The target is a thioredoxin domain-containing protein from the Burkholderia cepacia complex, with the sequence: MLKVESPAQLSGQVLTASKALLFLTKPGCPESPVVKDRLERIAGRNSSLVIAMADMSRVPGLATVLKVSQSPTVVLFRRGQRISELTGRMTGMQIQALVDSVHW

The starting binder is a nanobody of 117 residues, with the sequence: QVQLQESGGGLVEAGGSLRLSCLGSGLTSSLLRMGWFRQAPGKEREFVASIGWRSGDTNYADSVKGRFTISRDNAKNTVYLQMSSLKPEDTAVYYCAGKDLREGDVWGQGTQVTVSS

This is the structural model for those sequences.
């Protein structure tokens, strides 16, 4: 899983992928370890899927640019276009449904 | 539960235009994308177009690119398919569809579009 520590890294390593999930979290979010684990399992089944995470408190302006205020949030990108997202408590099945929406 | 109702189908001459509408009820924050599929007699249902319910991101089948436009009006819980430069090959039953986190894939009843040559 990539760590996104700057807007340039987001643009160069995540938004250039054909499909990517970006996991947005905050310090102390109790859901973060579980969401991270679920994303890694999904990526293990999807070799073309880029997964990345960003701590919104450590990357100033990222939450504003992405229009995300809640943790956890997972955003699906297709060739740099934001196409779907999940916010709050999420299951592995819900994350898989998000990934599957890339085909729509 | 999510329910979808299509309207606007009909008979149209080749080269003509038609606008389909899909009214959704029971929509919640679990809805990811809305779209249109079609099925001609004896053929499998095929993807036509979709739009992200919140993102507005659009996707189109190659066969309709440049001729069909999908749009949404979130305030009216409605998705539109503007069809232009229609061909006899576009003749099919058109289904509104939703990809929903809780209910899975949700389908409308279908509306017939017939394009005469």
């Amino acid at each position: 899983m990539l760590k996104v520590e700057s807007p340039a890294q987001l643009s160069g390593q995540v938004l250039t992928a054909s499909k990517a999930l970006l996991f947005l979290t905050k310090p102390g979010c109790p859901e973060s370890p579980v969401v991270k684990d679920r994303l890694e399992r999904i990526a293990g089944r999807n070799s073309s899927l880029v997964i990345a995470m960003a701590d919104m408190s450590r990357v100033p302006g990222l939450a504003t640019v992405l229009k995300v205020s809640q943790s956890p949030t997972v955003v699906l990108f297709r060739r740099g276009q934001r196409i779907s997202e999940l916010t709050g408590r999420m299951t592995g099945m819900q994350i898989q449904a998000l990934v599957d929406s890339v085909h729509w | 539960q999510v329910q979808l109702q299509e309207s606007g189908g009909g008979l149209v001459e080749a080269g003509g235009s038609l606008r389909l509408s899909c009214l959704g009820s029971g929509l919640t924050s679990s809805l990811l994308r809305m779209g249109w599929f079609r099925q001609a007699p004896g053929k499998e249902r095929e993807f036509v177009a979709s739009i992200g319910w919140r993102s507005g991101d659009t996707n189109y089948a190659d066969s309709v690119k440049g001729r069909f436009t999908i749009s949404r009006d979130n305030a009216k819980n409605t998705v539109y398919l503007q069809m232009s430069s229609l061909k006899p090959e576009d003749t099919a039953v058109y289904y509104c569809a939703g990809k929903d986190l809780r209910e899975g894939d949700v389908w409308g009843q279908g509306t017939q579009v017939t394009v005469s040559s």

The site spans the target's strand residues from R78 to L86, a helix bearing Q94, L98 and S101, and the C-terminal W104. Binder residues R33, F37, F47, S50, N59, A97 and K99 gather around this tryptophan, while binder R54 and D57, in CDR2, form salt bridges with target E85 and R78 respectively. Numbering is sequential along each chain and follows no antibody scheme. All structures and binding effects are computed predictions, not measurements. Each round alters the incumbent, the best design so far.

Round 1 combines L32I in CDR1 with D57S. Carrying both, the binder is predicted to bind like the incumbent. Isoleucine rests against target L98 much as leucine does. Serine gives up the salt bridge to target R78 but hydrogen-bonds to the backbone of target R82, and the backbone of binder T58 gains a bond to target Q81. These exchanges may roughly cancel, and the starting design stays.

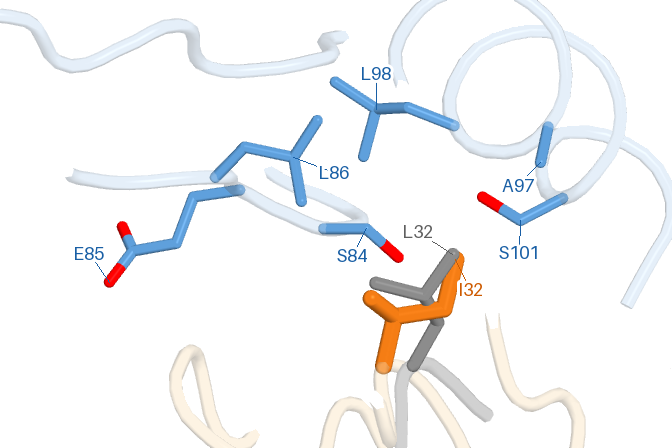
L32I beside target S84, E85, L86, A97, L98 and S101, with the old side chain gray, the new one orange and target residues blue. Throughout, dashed lines are the polar contacts of just the one model drawn; the text counts only contacts that most of the models share.

Following N59R in round 2, the complex shows impaired predicted binding. The CDR2 asparagine lies against target R78 and W104 and hydrogen-bonds to the W104 backbone. The variant cannot be placed reliably, but a longer, positive side chain would plausibly lose that bond and repel R78.

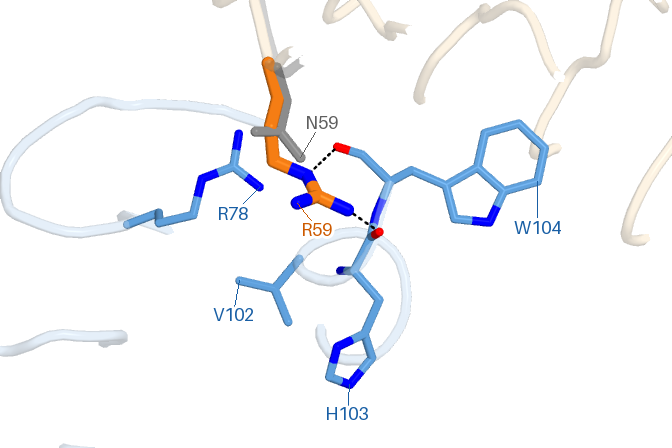
N59R with target R78, V102, H103 and W104.

Round 3 sets L101H against the incumbent, and its modelled binding is judged worse. This CDR3 leucine contacts target L86 and Q94. The histidine's position is uncertain, though its polar ring is probably a poorer partner for the nonpolar L86.

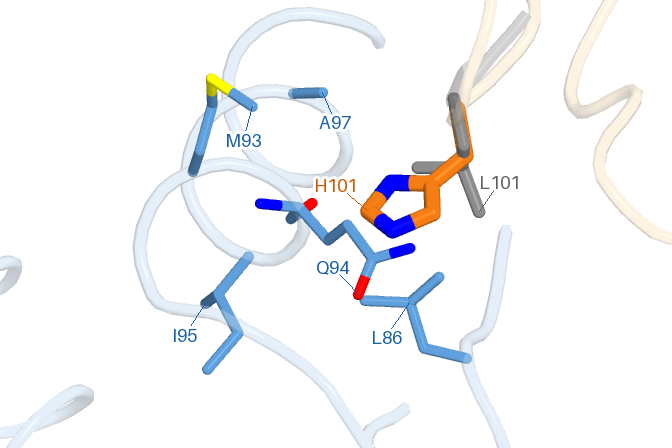
L101H laid onto the incumbent's pose, near target L86, Q94 and A97.

Carrying S55D in round 4, the binder is expected to bind worse than the incumbent. The CDR2 serine sits against target R82 and I83 and hydrogen-bonds to the I83 backbone. No dependable structure emerges for aspartate, whose charge may be unwelcome against a strand that also bears target E85.

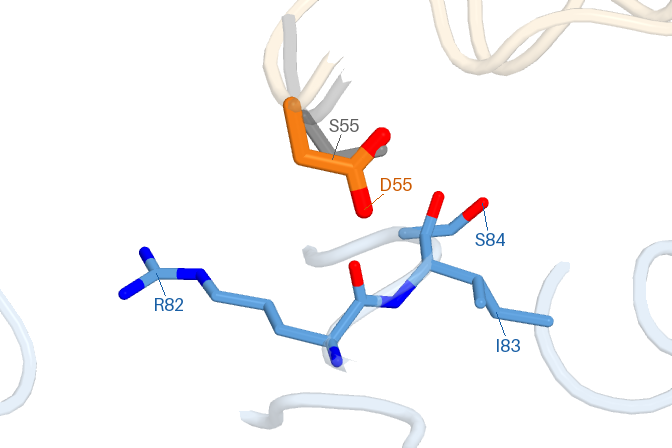
S55D laid onto the incumbent's pose, with target R82, I83 and S84.

Following S55W in round 5, predicted binding improves. Tryptophan forgoes the serine's backbone bond but lies against target R82 and E85, while binder D57 gains contact with target Q81. A broad, uncharged ring covering these long side chains seems to repay the lost bond. The S55W design becomes the incumbent.

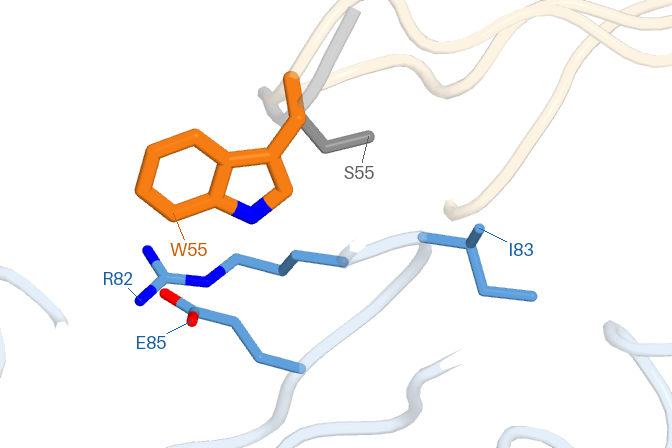
S55W with target R82, I83 and E85.

The A97R variant of round 6 is judged far worse in computed binding. Binder A97, at the base of CDR3, directly contacts target W104. Arginine yields no trustworthy model, and probably needs space that the target's indole ring occupies.

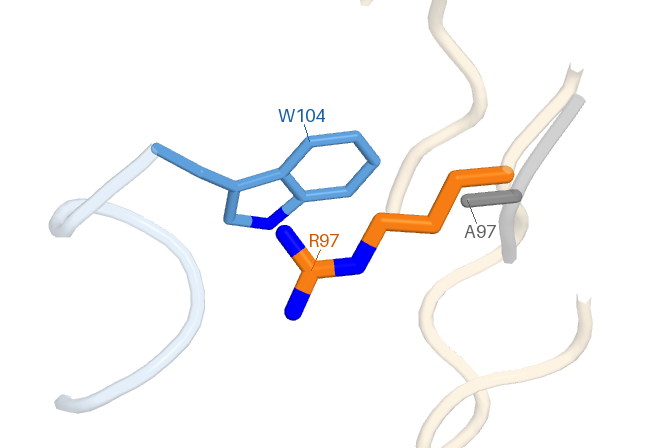
Binder substitution A97R beside target W104.

Carrying D57S in round 7, the binder is predicted to match the incumbent. The salt bridge to target R78 again gives way to a bond with the target R82 backbone. Binder R33 now leans on target I83, and binder W55 reaches target K67 and hydrogen-bonds to target E85. The salt bridge thus appears replaceable, but the substitution is not kept.

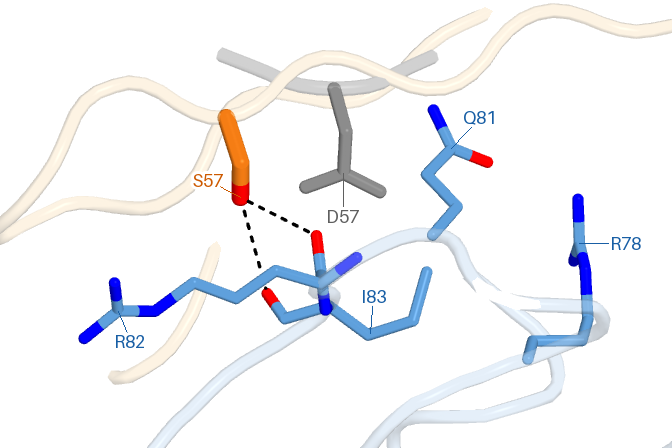
D57S with target R78, Q81, R82 and I83.

Following K99R and D105T in round 8, the complex shows severely impaired predicted binding. In the incumbent's CDR3, K99 lies against target D100, S101 and W104, while D105 only grazes W104. The variant has no reliable pose. A bulkier guanidinium group or the lost acid could disturb the tryptophan's surroundings, but the effects cannot be separated.

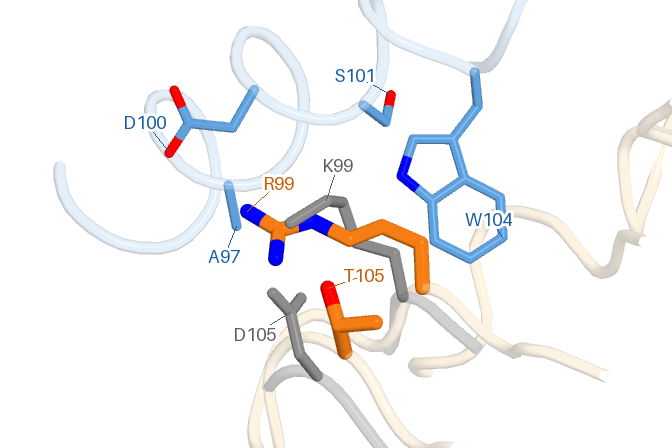
K99R and D105T with target A97, D100, S101 and W104.

Round 9 compares the L32F and L101H variant with the incumbent, and its modelled binding is far worse. Binder L32 lightly touches both the target's strand and its helix, and binder L101 meets target L86 and Q94. Neither new ring can be located with confidence. L101H is already unfavorable in round 3, so the share due to phenylalanine is unclear.

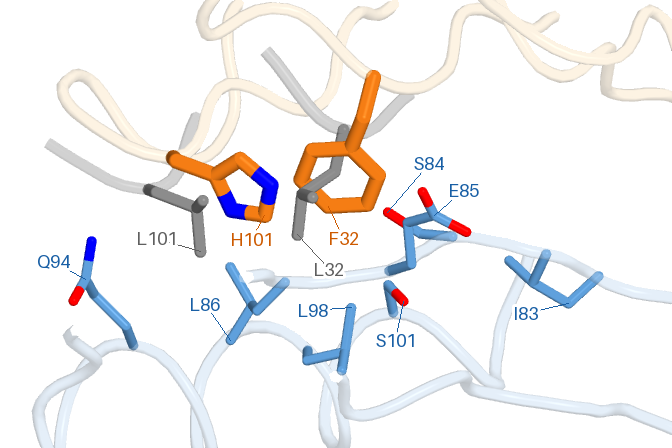
L32F and L101H near target S84, L86, Q94, L98 and S101.

Carrying G52K and G98I in round 10, the binder is expected to bind far worse. Binder G52, in CDR2, has no consistent target contact, and binder G98, in CDR3, merely brushes target W104, so lost contacts explain little. With no firm model of the variant, crowding or backbone strain from replacing either glycine remains a conjecture.

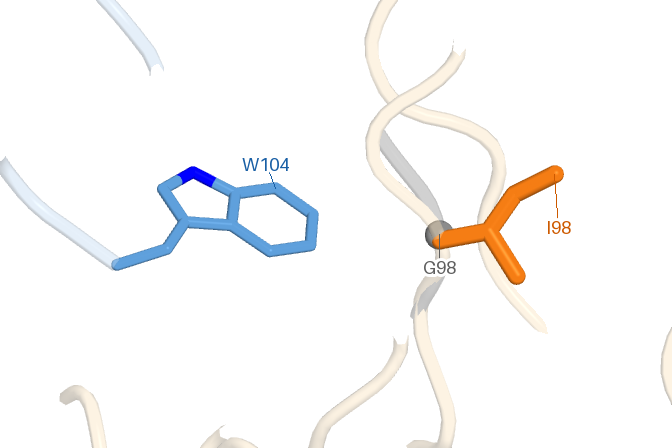
G98I laid onto the incumbent's pose, beside target W104.

Following L32F and D57M in round 11, predicted binding falls sharply, and the arrangement of the complex is uncertain. Methionine can offer neither the aspartate's salt bridge to target R78 nor a hydroxyl like serine's, and phenylalanine may be too large between target S84 and L98. Either could be responsible.

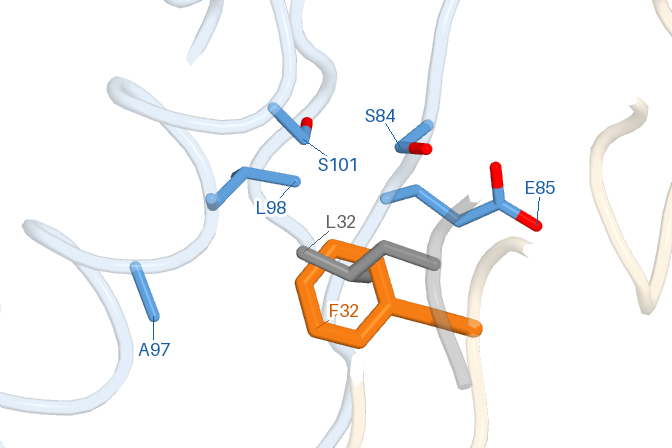
L32F with target S84, E85, A97, L98 and S101.

The D105G variant of round 12 is judged far worse in computed binding and has no settled pose. The aspartate's marginal contact with target W104 does not explain so large a loss. It may instead help to hold CDR3 in a shape that a flexible glycine cannot maintain.

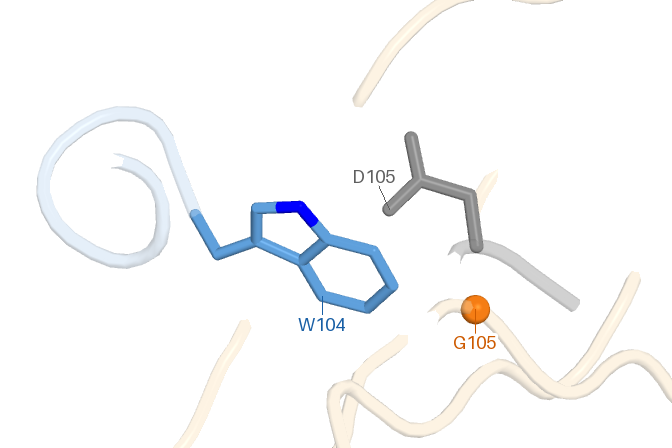
D105G beside target W104.

Carrying R54H and K99I in round 13, the binder is predicted to bind far worse. Neither replacement is placed reliably. Histidine, shorter and mostly neutral, is unlikely to preserve the salt bridge to target E85, and branched isoleucine may not follow lysine's path along target S101 and W104. The round does not distinguish these causes.

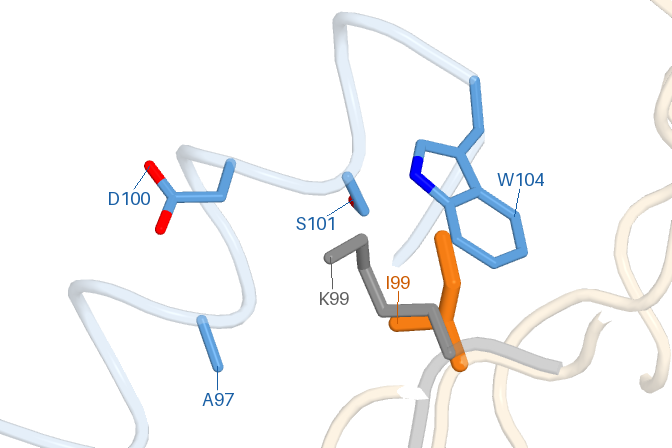
K99I laid onto the incumbent's pose, with target A97, D100, S101 and W104.

Following T58Y and N59G in round 14, modelled binding is greatly impaired, with no dependable structure. Binder T58 only skims target Q81, whereas binder N59 engages target R78 and W104. Losing the asparagine side chain is a plausible cause, although tyrosine may contribute.

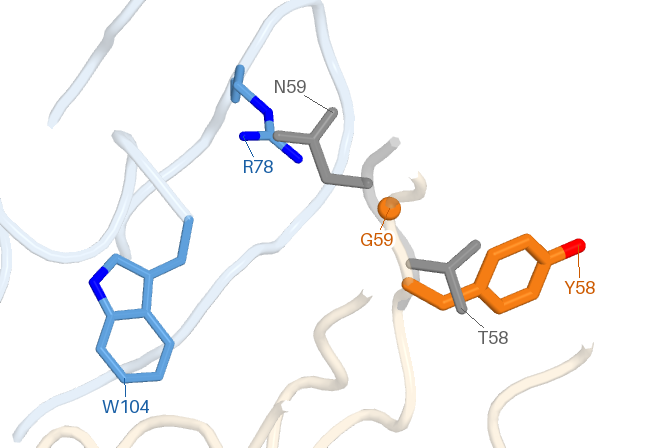
N59G and T58Y with target R78 and W104.

Round 15 sets R54S with N59Q against the incumbent, and predicted binding is judged far worse. The variant's geometry is unresolved. Serine cannot form a salt bridge with target E85, and glutamine's extra methylene may displace the amide from the target W104 backbone, but neither substitution is tested alone.

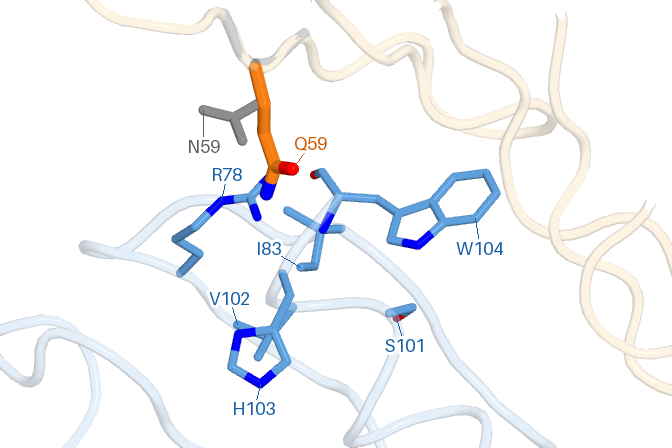
N59Q laid onto the incumbent's pose, near target R78, I83, H103 and W104.

Carrying T58M in round 16, the binder is expected to bind like the incumbent. Threonine's faint contact with target Q81 disappears and methionine finds no steady partner, which suggests a peripheral position. The incumbent is retained.

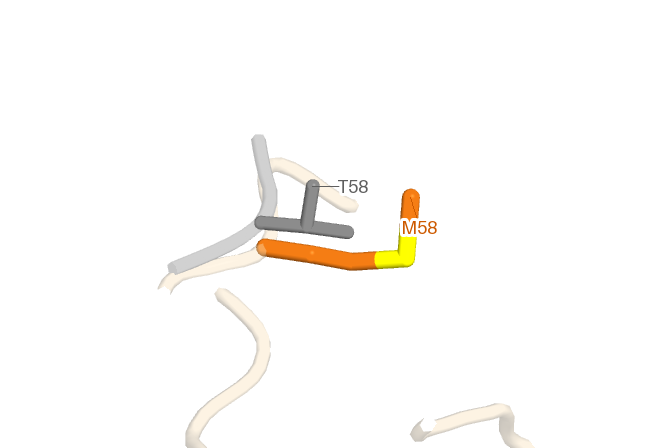
T58M, with no target residue close enough to be drawn.

Following L32A and D57S in round 17, the complex shows greatly improved predicted binding, and both substitutions are kept. Alanine leaves the target's helix and only lightly touches target I83 and S84. Serine contacts target Q81 and trades the R78 salt bridge for the bond to the target R82 backbone, while binder R33 and W55 make the same gains as in round 7. Since D57S alone is neutral there, the improvement points to L32A, at least in the company of S57. Alanine's sparse contacts do not explain it directly. A smaller side chain may let the neighboring loops settle against the target, which would fit the neutral result with isoleucine and the losses in both variants containing phenylalanine.

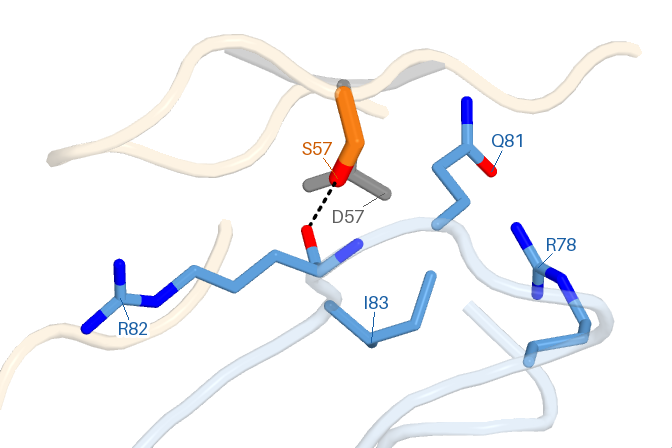
D57S among target R78, Q81, R82 and I83.

The best design overall carries L32A, S55W and D57S, has a confidently modelled interface, and is predicted to bind far better than the starting nanobody. Its sequence is: QVQLQESGGGLVEAGGSLRLSCLGSGLTSSLARMGWFRQAPGKEREFVASIGWRWGSTNYADSVKGRFTISRDNAKNTVYLQMSSLKPEDTAVYYCAGKDLREGDVWGQGTQVTVSS

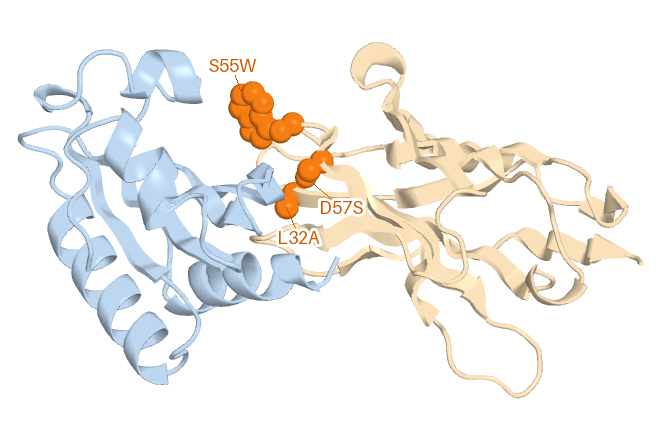
The whole final complex, with the target pale blue, the binder pale orange and the side chains from L32A, S55W and D57S as orange spheres.

The predictions favor a binder that encloses target W104 closely, using R33, F37, F47, S50 and K99, a small side chain at binder position 97, and an asparagine at 59 that bonds to the tryptophan's backbone. Along the target's strand, they favor a broad aromatic ring at binder position 55 and accept aspartate or serine at 57, with serine best paired with a small alanine at 32. The best design also retains binder R54 opposite target E85 and the nonpolar binder L101 against target L86, while binder R102 hydrogen-bonds to target Q94 and the backbone of target T87 and R89.

The predictions disfavor arginine at binder positions 59 and 97, aspartate at 55, histidine at 101 and glycine at 105. Phenylalanine at 32 and replacements of binder G52, R54, G98 or K99 are also suspect, although the evidence comes only from paired substitutions. Light contact with the target is no assurance that a position is unimportant, as binder positions 32 and 105 both suggest.